# Tuning a helical minibinder against an actinomycete DNA-binding protein

The starting design was a 73-residue minibinder that laid two helices against a DNA-binding protein from Actinomycetes. The structures and outcomes described here were all computed, and none was tested experimentally.

Target: MSTSRTLDTNRVSKREFVQRFARRGGISVGAAQTAYNAMIDELVDLVSRGNTVTLTNFGKFYPQTHKGHRVQFSKDEGSGEVDDYTVLKFSATREVNKRVKVND

Starting design: SNNGLSPSDRAILRSLRELLAQLERIASNLRAELARLRASGGSEREIREVESWLFMTELFIFIVEEIIRRMES

The binder's first helix followed a target strand from Tyr85 to Phe90 and reached Val100. Its second helix covered a hydrophobic surface that included target Phe17, Met39, Ile40, Phe58 and Phe61. Around the edges, binder glutamates paired with target Arg11 and Arg99.

Each round added mutations to the reference, the best design so far, and only a variant that ranked higher replaced it. Mutation labels always refer to the binder.

## 1. E46L+F62Y

On the second helix, Glu46 formed a salt bridge with target Arg99, and Phe62 lay against target Ser13, Lys14, Phe17 and Tyr36. The pair was predicted to be neutral and was not kept. Leu46 still touched the arginine, while Tyr62 retained only target Phe17, suggesting that the lost contacts were dispensable or compensated.

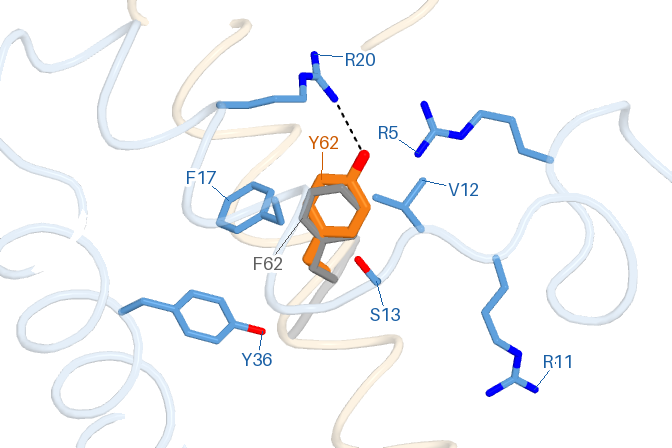
F62Y near target Phe17 and Tyr36, with the old side chain gray, the new one orange and target residues blue. Dashes in these pictures mark polar contacts in a single prediction; a bond that most other predictions lack is treated as absent in the text.

## 2. A11P+L59G

Ala11, early in the first helix, touched target Tyr85, while Leu59, midway along the second, met target Phe17, Tyr36 and Met39. The variant ranked higher and became the reference. Pro11 kept its predecessor's contact, Gly59 made almost none, and binder Phe55 and Phe60 gained target Arg20 and Met39, respectively. Although glycine usually destabilizes helices, removing bulk may have let this one settle closer.

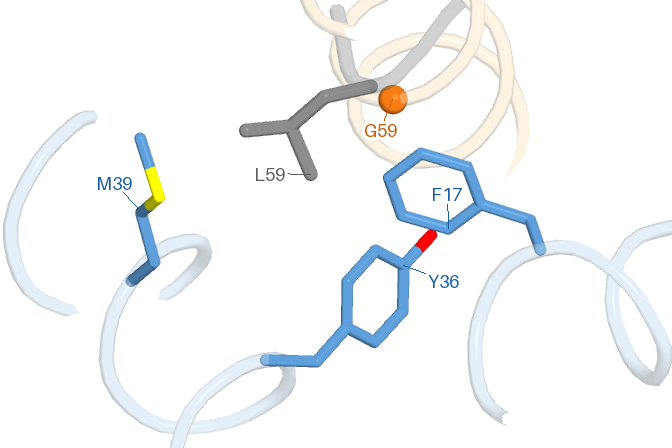
L59G beside target Phe17, Tyr36 and Met39.

## 3. F62L+I63A

Binder Phe62 now touched target Val12 through Lys14, Phe17 and Tyr36, and neighboring Ile63 contacted target Tyr36, Met39 and Ile40. Shrinking both was computed to be favorable, and both mutations were carried forward. Leu62 held target Ser13, Lys14 and Phe17, and Ala63 held target Ile40. Binder Gly59 gained a backbone hydrogen bond to target Tyr36, and binder Phe60 reached target Ile40, again suggesting a closer fit.

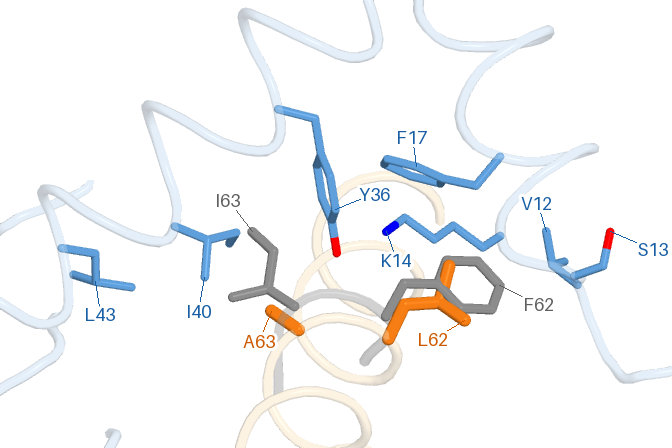
F62L+I63A among target Lys14, Phe17, Tyr36 and Ile40.

## 4. L23F+N29G+W53Q

On the first helix, Leu23 touched target Phe90, and Asn29 met target Val100, Asn103 and Asp104. On the second, Trp53 lay across target Phe58, Glu95, Val96 and Arg99 and hydrogen-bonded to the target's Asn57 backbone. By the model, the triple mutant was more likely to bind, making it the new reference.

Phe23 reached target Phe58 and Phe61 as well as Phe90, while Gly29 made little contact. Gln53 preserved the backbone bond and added a hydrogen bond to target Arg99. Fuller aromatic packing and a polar partner for the arginine could both have helped, but no mutation was tested alone.

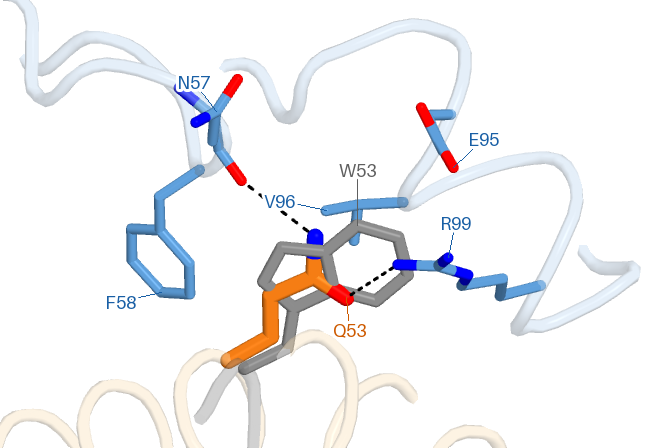
W53Q with target Asn57, Phe58, Val96 and Arg99.

## 5. F60L+A63V

Binder Phe60 filled a pocket of target Met39, Ile40, Leu43, Leu55, Phe58 and Phe61, and binder Ala63 sat by target Tyr36 and Ile40. This variant ranked lower. Val63 touched both of those neighbors, but Leu60 reached only the pocket's phenylalanines. An underfilled pocket was a plausible cause, though the larger valine may have contributed.

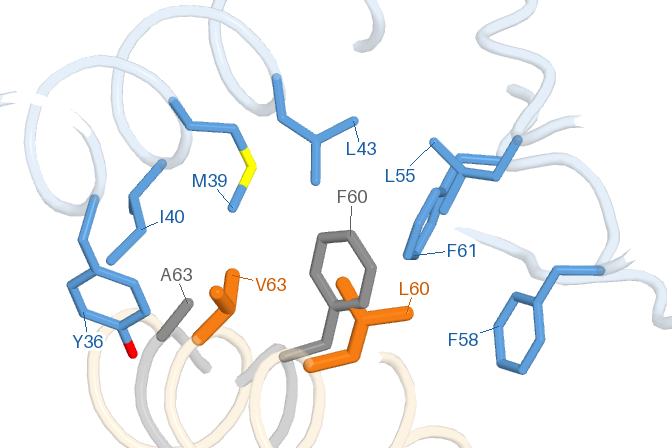
F60L+A63V amid target Tyr36, Ile40, Leu43, Phe58 and Phe61.

## 6. V50S+M56Y

In the second helix, Val50 rested on target Arg99 and Met56 on target Phe58. The ranking hardly moved, so the reference stayed. Ser50 only grazed the arginine, and Tyr56 kept the phenylalanine contact, implying some latitude at both positions.

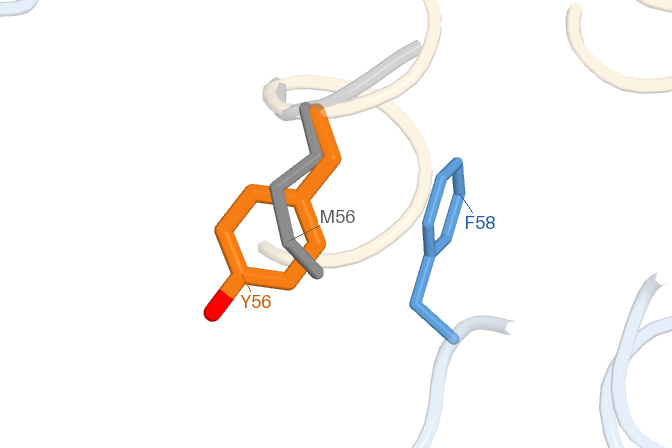
M56Y next to target Phe58.

## 7. I12V+R31F

Binder Ile12 touched target Tyr85, while binder Arg31 lay against target Asn10 and hydrogen-bonded to its backbone. The predicted effect was neutral, and neither mutation was retained. Val12 still reached the tyrosine, whereas Phe31 lost the hydrogen bond, which therefore seemed of limited importance.

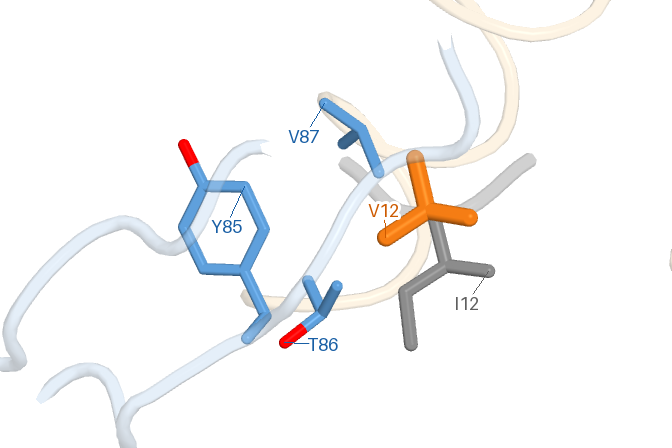
I12V alongside target Tyr85, Thr86 and Val87.

## 8. L30V+F55K

Leu30 of the binder contacted target Arg99, and its Phe55 nestled among Phe17, Arg20, Phe21 and Arg24 on a target helix. The combination was predicted to be strongly deleterious. No reliable pose emerged, so new contacts could not be assigned. Lysine would plausibly sacrifice aromatic packing while bringing positive charge near the target's arginines.

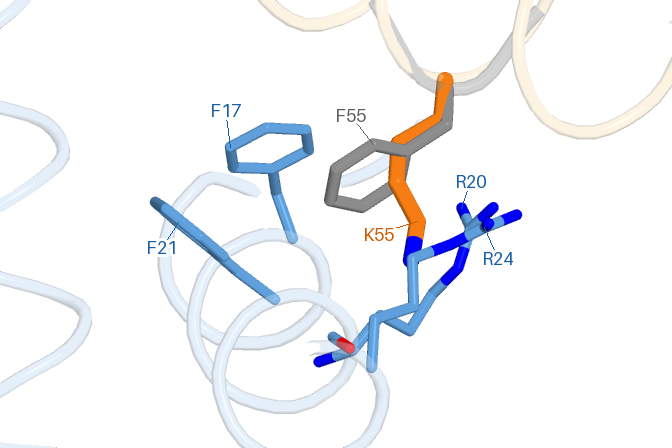
F55K laid onto the reference pose, with target Phe17, Arg20, Phe21 and Arg24.

## 9. R31L+V50W

Binder Arg31 bonded to the target loop at Asn10, and binder Val50 touched target Arg99. Replacing them was computed to be unfavorable. Leu31 had no consistent partner, while Trp50 remained on the arginine. Since round 7 tolerated losing the loop bond, tryptophan's bulk was a suspect, but the contacts did not settle this.

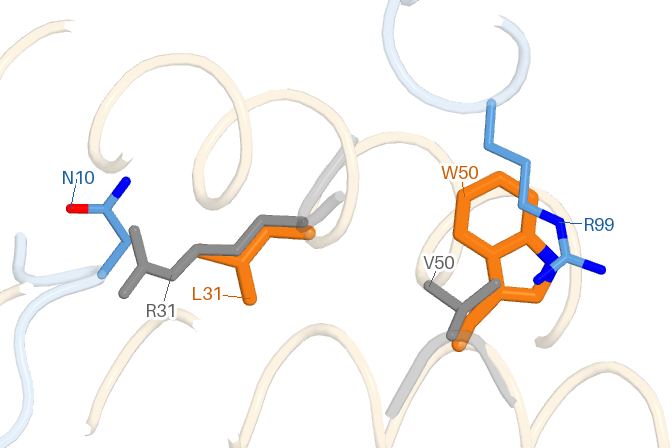
R31L+V50W with target Asn10 and Arg99.

## 10. E46R+F55Y

The binder's Glu46 paired with target Arg99, and its Phe55 occupied the patch around target Phe17 and Phe21. The model judged this variant less likely to bind. Arg46 placed like charges together, and Tyr55 lost target Phe21. Either repulsion or a poorly accommodated hydroxyl could explain the decline.

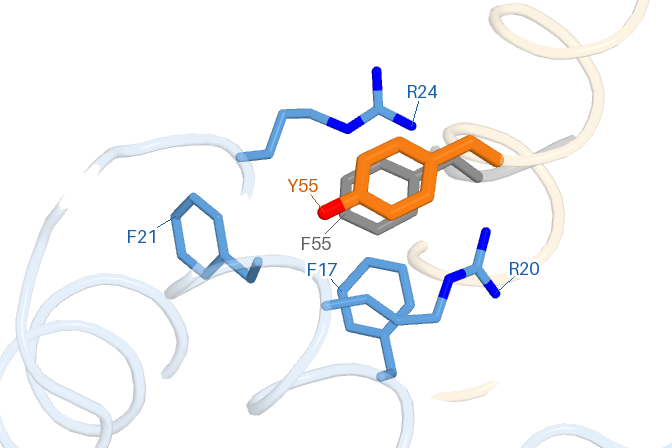
F55Y facing target Phe17, Arg20, Phe21 and Arg24.

## 11. L19H+F23W+T57Y

Binder Leu19 touched target Leu88 and Phe90, binder Phe23 met target Phe58, Phe61 and Phe90, and binder Thr57 bordered target Phe58. The variant ranked far lower and could not be placed with confidence. Two enlarged side chains and a polar histidine may have disrupted this closely packed hydrophobic region.

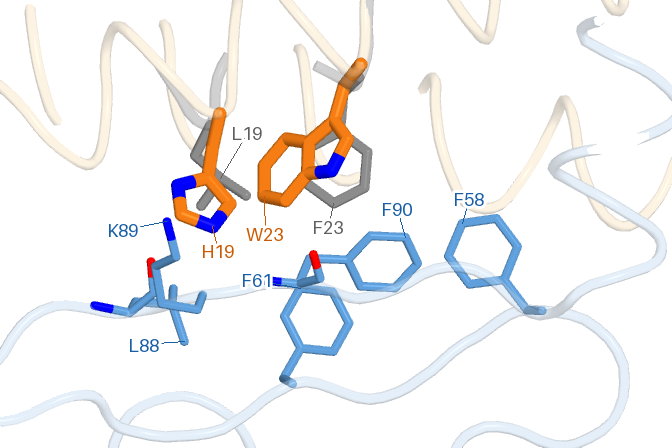
L19H+F23W overlaid on the reference pose near target Phe58, Phe61, Leu88 and Phe90.

## 12. F23E+R25K+F55Y

Binder Phe23 and Phe55 each occupied an aromatic patch, whereas binder Arg25 only brushed target Val100. Together, the mutations were computed to be highly unfavorable, leaving no trustworthy pose. Burying glutamate among phenylalanines was probably costly, and Tyr55 may have added to the penalty.

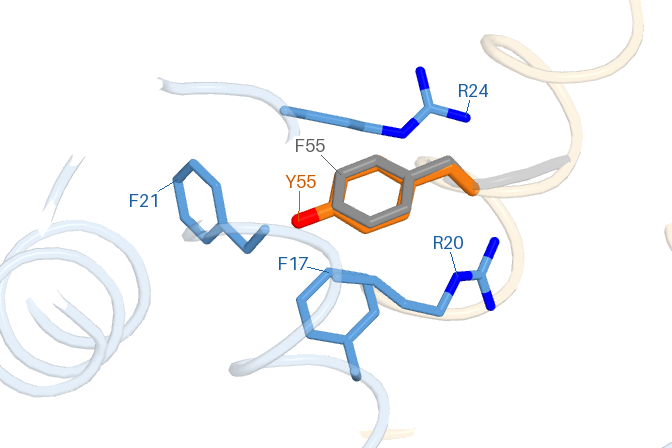
F55Y superimposed on the reference pose beside target Phe17, Arg20, Phe21 and Arg24.

## 13. V50W+E58L

Along the second helix, Val50 contacted target Arg99, while Glu58 touched target Val12 and formed a salt bridge with target Arg20. This pair was predicted to be deleterious. Trp50 and Leu58 kept those packing partners, but the salt bridge vanished and binder Gln53 lost target Val96. Both Trp50 variants had now ranked lower, hinting at crowding, though the lost charge pair could also have mattered.

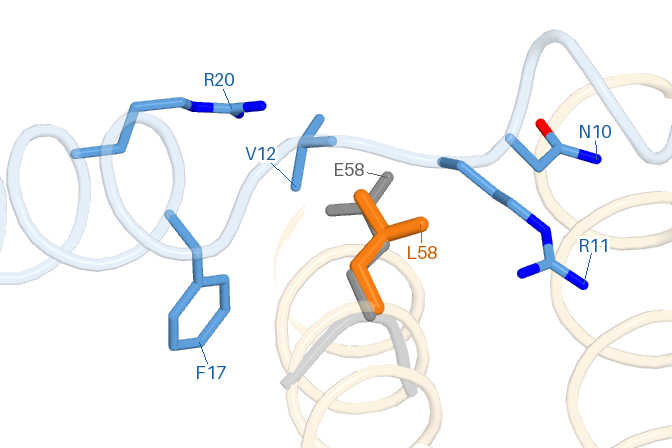
E58L near target Val12, Phe17 and Arg20.

## 14. F23Y+E46Y+E65V

Binder Phe23 sat in the target's phenylalanine cluster, and binder Glu46 and Glu65 paired with target Arg99 and Arg11, respectively. Binding became much less likely, by the model. Tyr23 lost target Phe58, and both salt bridges disappeared. A hydroxyl in a nonpolar site may have compounded the poorer charge pairing.

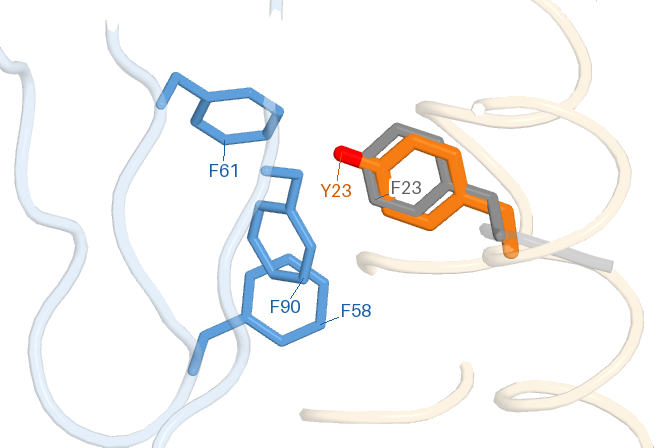
F23Y with target Phe58, Phe61 and Phe90.

## 15. E24K+F55Q+G59R

In the binder, Glu24 had no regular partner, Phe55 covered target Phe17 and Phe21, and the Gly59 backbone bonded to target Tyr36. The resulting design ranked far below the reference, and its placement was uncertain. Glutamine removed an aromatic ring, and arginine probably needed more room than the glycine site offered.

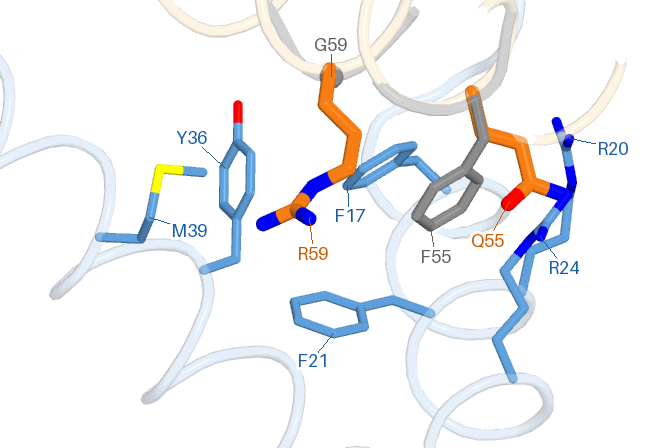
F55Q+G59R laid onto the reference pose near target Phe17, Phe21, Tyr36 and Met39.

## 16. L30I+F60L

Binder Leu30 leaned on target Arg99, and binder Phe60 filled the hydrophobic pocket. These chemically modest mutations were predicted to be strongly deleterious. Ile30 made no lasting contact, and Leu60 again reached only target Phe58 and Phe61. As in round 5, binder Phe23 lost target Phe58, suggesting that Phe60 also supported neighboring packing.

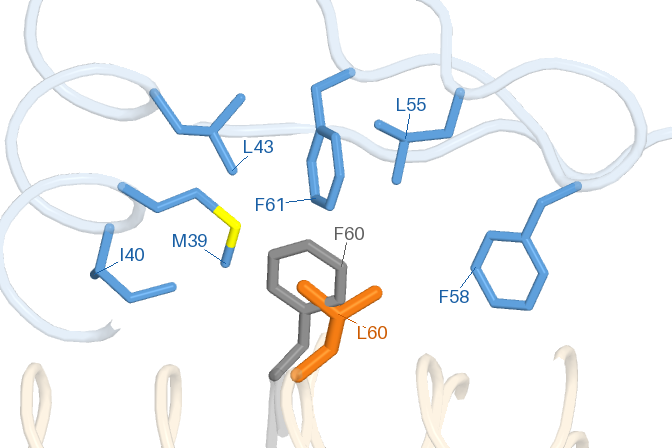
F60L among target Met39, Ile40, Leu43, Leu55, Phe58 and Phe61.

## 17. L30Q+E33Q+E58R

Binder Leu30 and Glu33 both touched target Arg99, while binder Glu58 paired with target Arg20. The computed effect was very unfavorable. Gln33 stayed on its arginine, but Gln30 left it, and Arg58 engaged target Thr9, Asn10 and Val12. Binder Glu46 also lost its salt bridge. Removing negative charge near the target's arginines may have outweighed the new loop contacts.

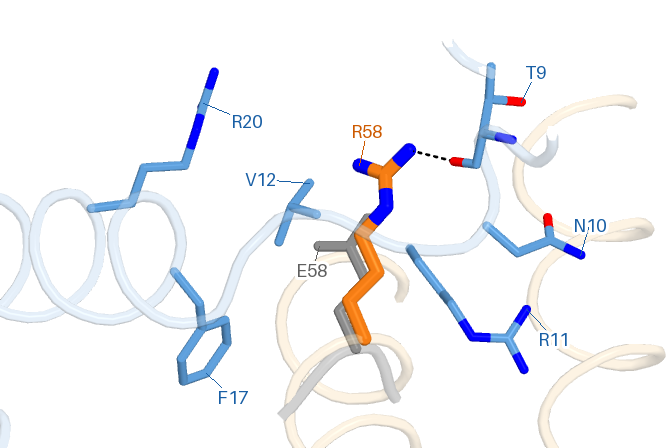
E58R beside target Thr9, Asn10, Val12 and Arg20.

## 18. P11A+E46Q

Binder Pro11 rested on target Tyr85, and binder Glu46 paired with target Arg99. The mutations were predicted to be neutral, leaving the reference unchanged. Ala11 kept the tyrosine contact, while Gln46 had no stable partner. Proline thus appeared dispensable, pointing to L59G as the likelier source of the gain in round 2.

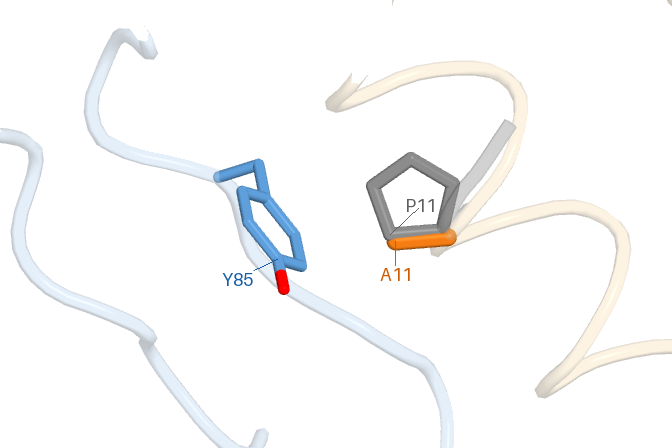
P11A against target Tyr85.

## The final design and what the target favors

The best design came from round 4. It carried A11P+L23F+N29G+W53Q+L59G+F62L+I63A and ranked far higher than the start, with a confidently predicted interface.

Final design: SNNGLSPSDRPILRSLRELLAQFERIASGLRAELARLRASGGSEREIREVESQLFMTEGFILAVEEIIRRMES

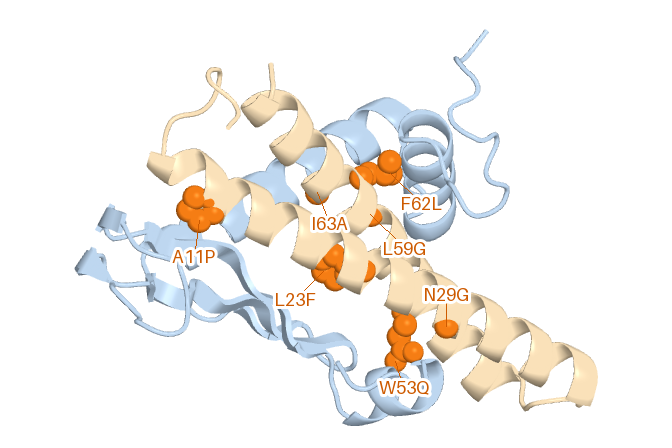
The final complex, with the target pale blue, the binder pale orange and side chains that differ from the start as orange spheres.

The predictions favored three binder phenylalanines as anchors: Phe23 against target Phe58, Phe61 and Phe90; Phe55 against target Phe17 and Phe21; and Phe60 in the pocket around target Leu43. Every variant that replaced one ranked lower, although each also carried other mutations. Near target Tyr36, smaller side chains were preferred, with glycine at binder position 59, leucine at 62 and alanine at 63.

At the rim, the favored design offered Gln53 to target Asn57 and Arg99, and Glu58 and Glu65 to target Arg20 and Arg11. Binder positions 11, 12, 31, 46 and 56 tolerated some change. The predictions argued against polar groups or altered size at the anchors, tryptophan at binder position 50, replacing binder Leu30, and positive charge facing the target's arginines.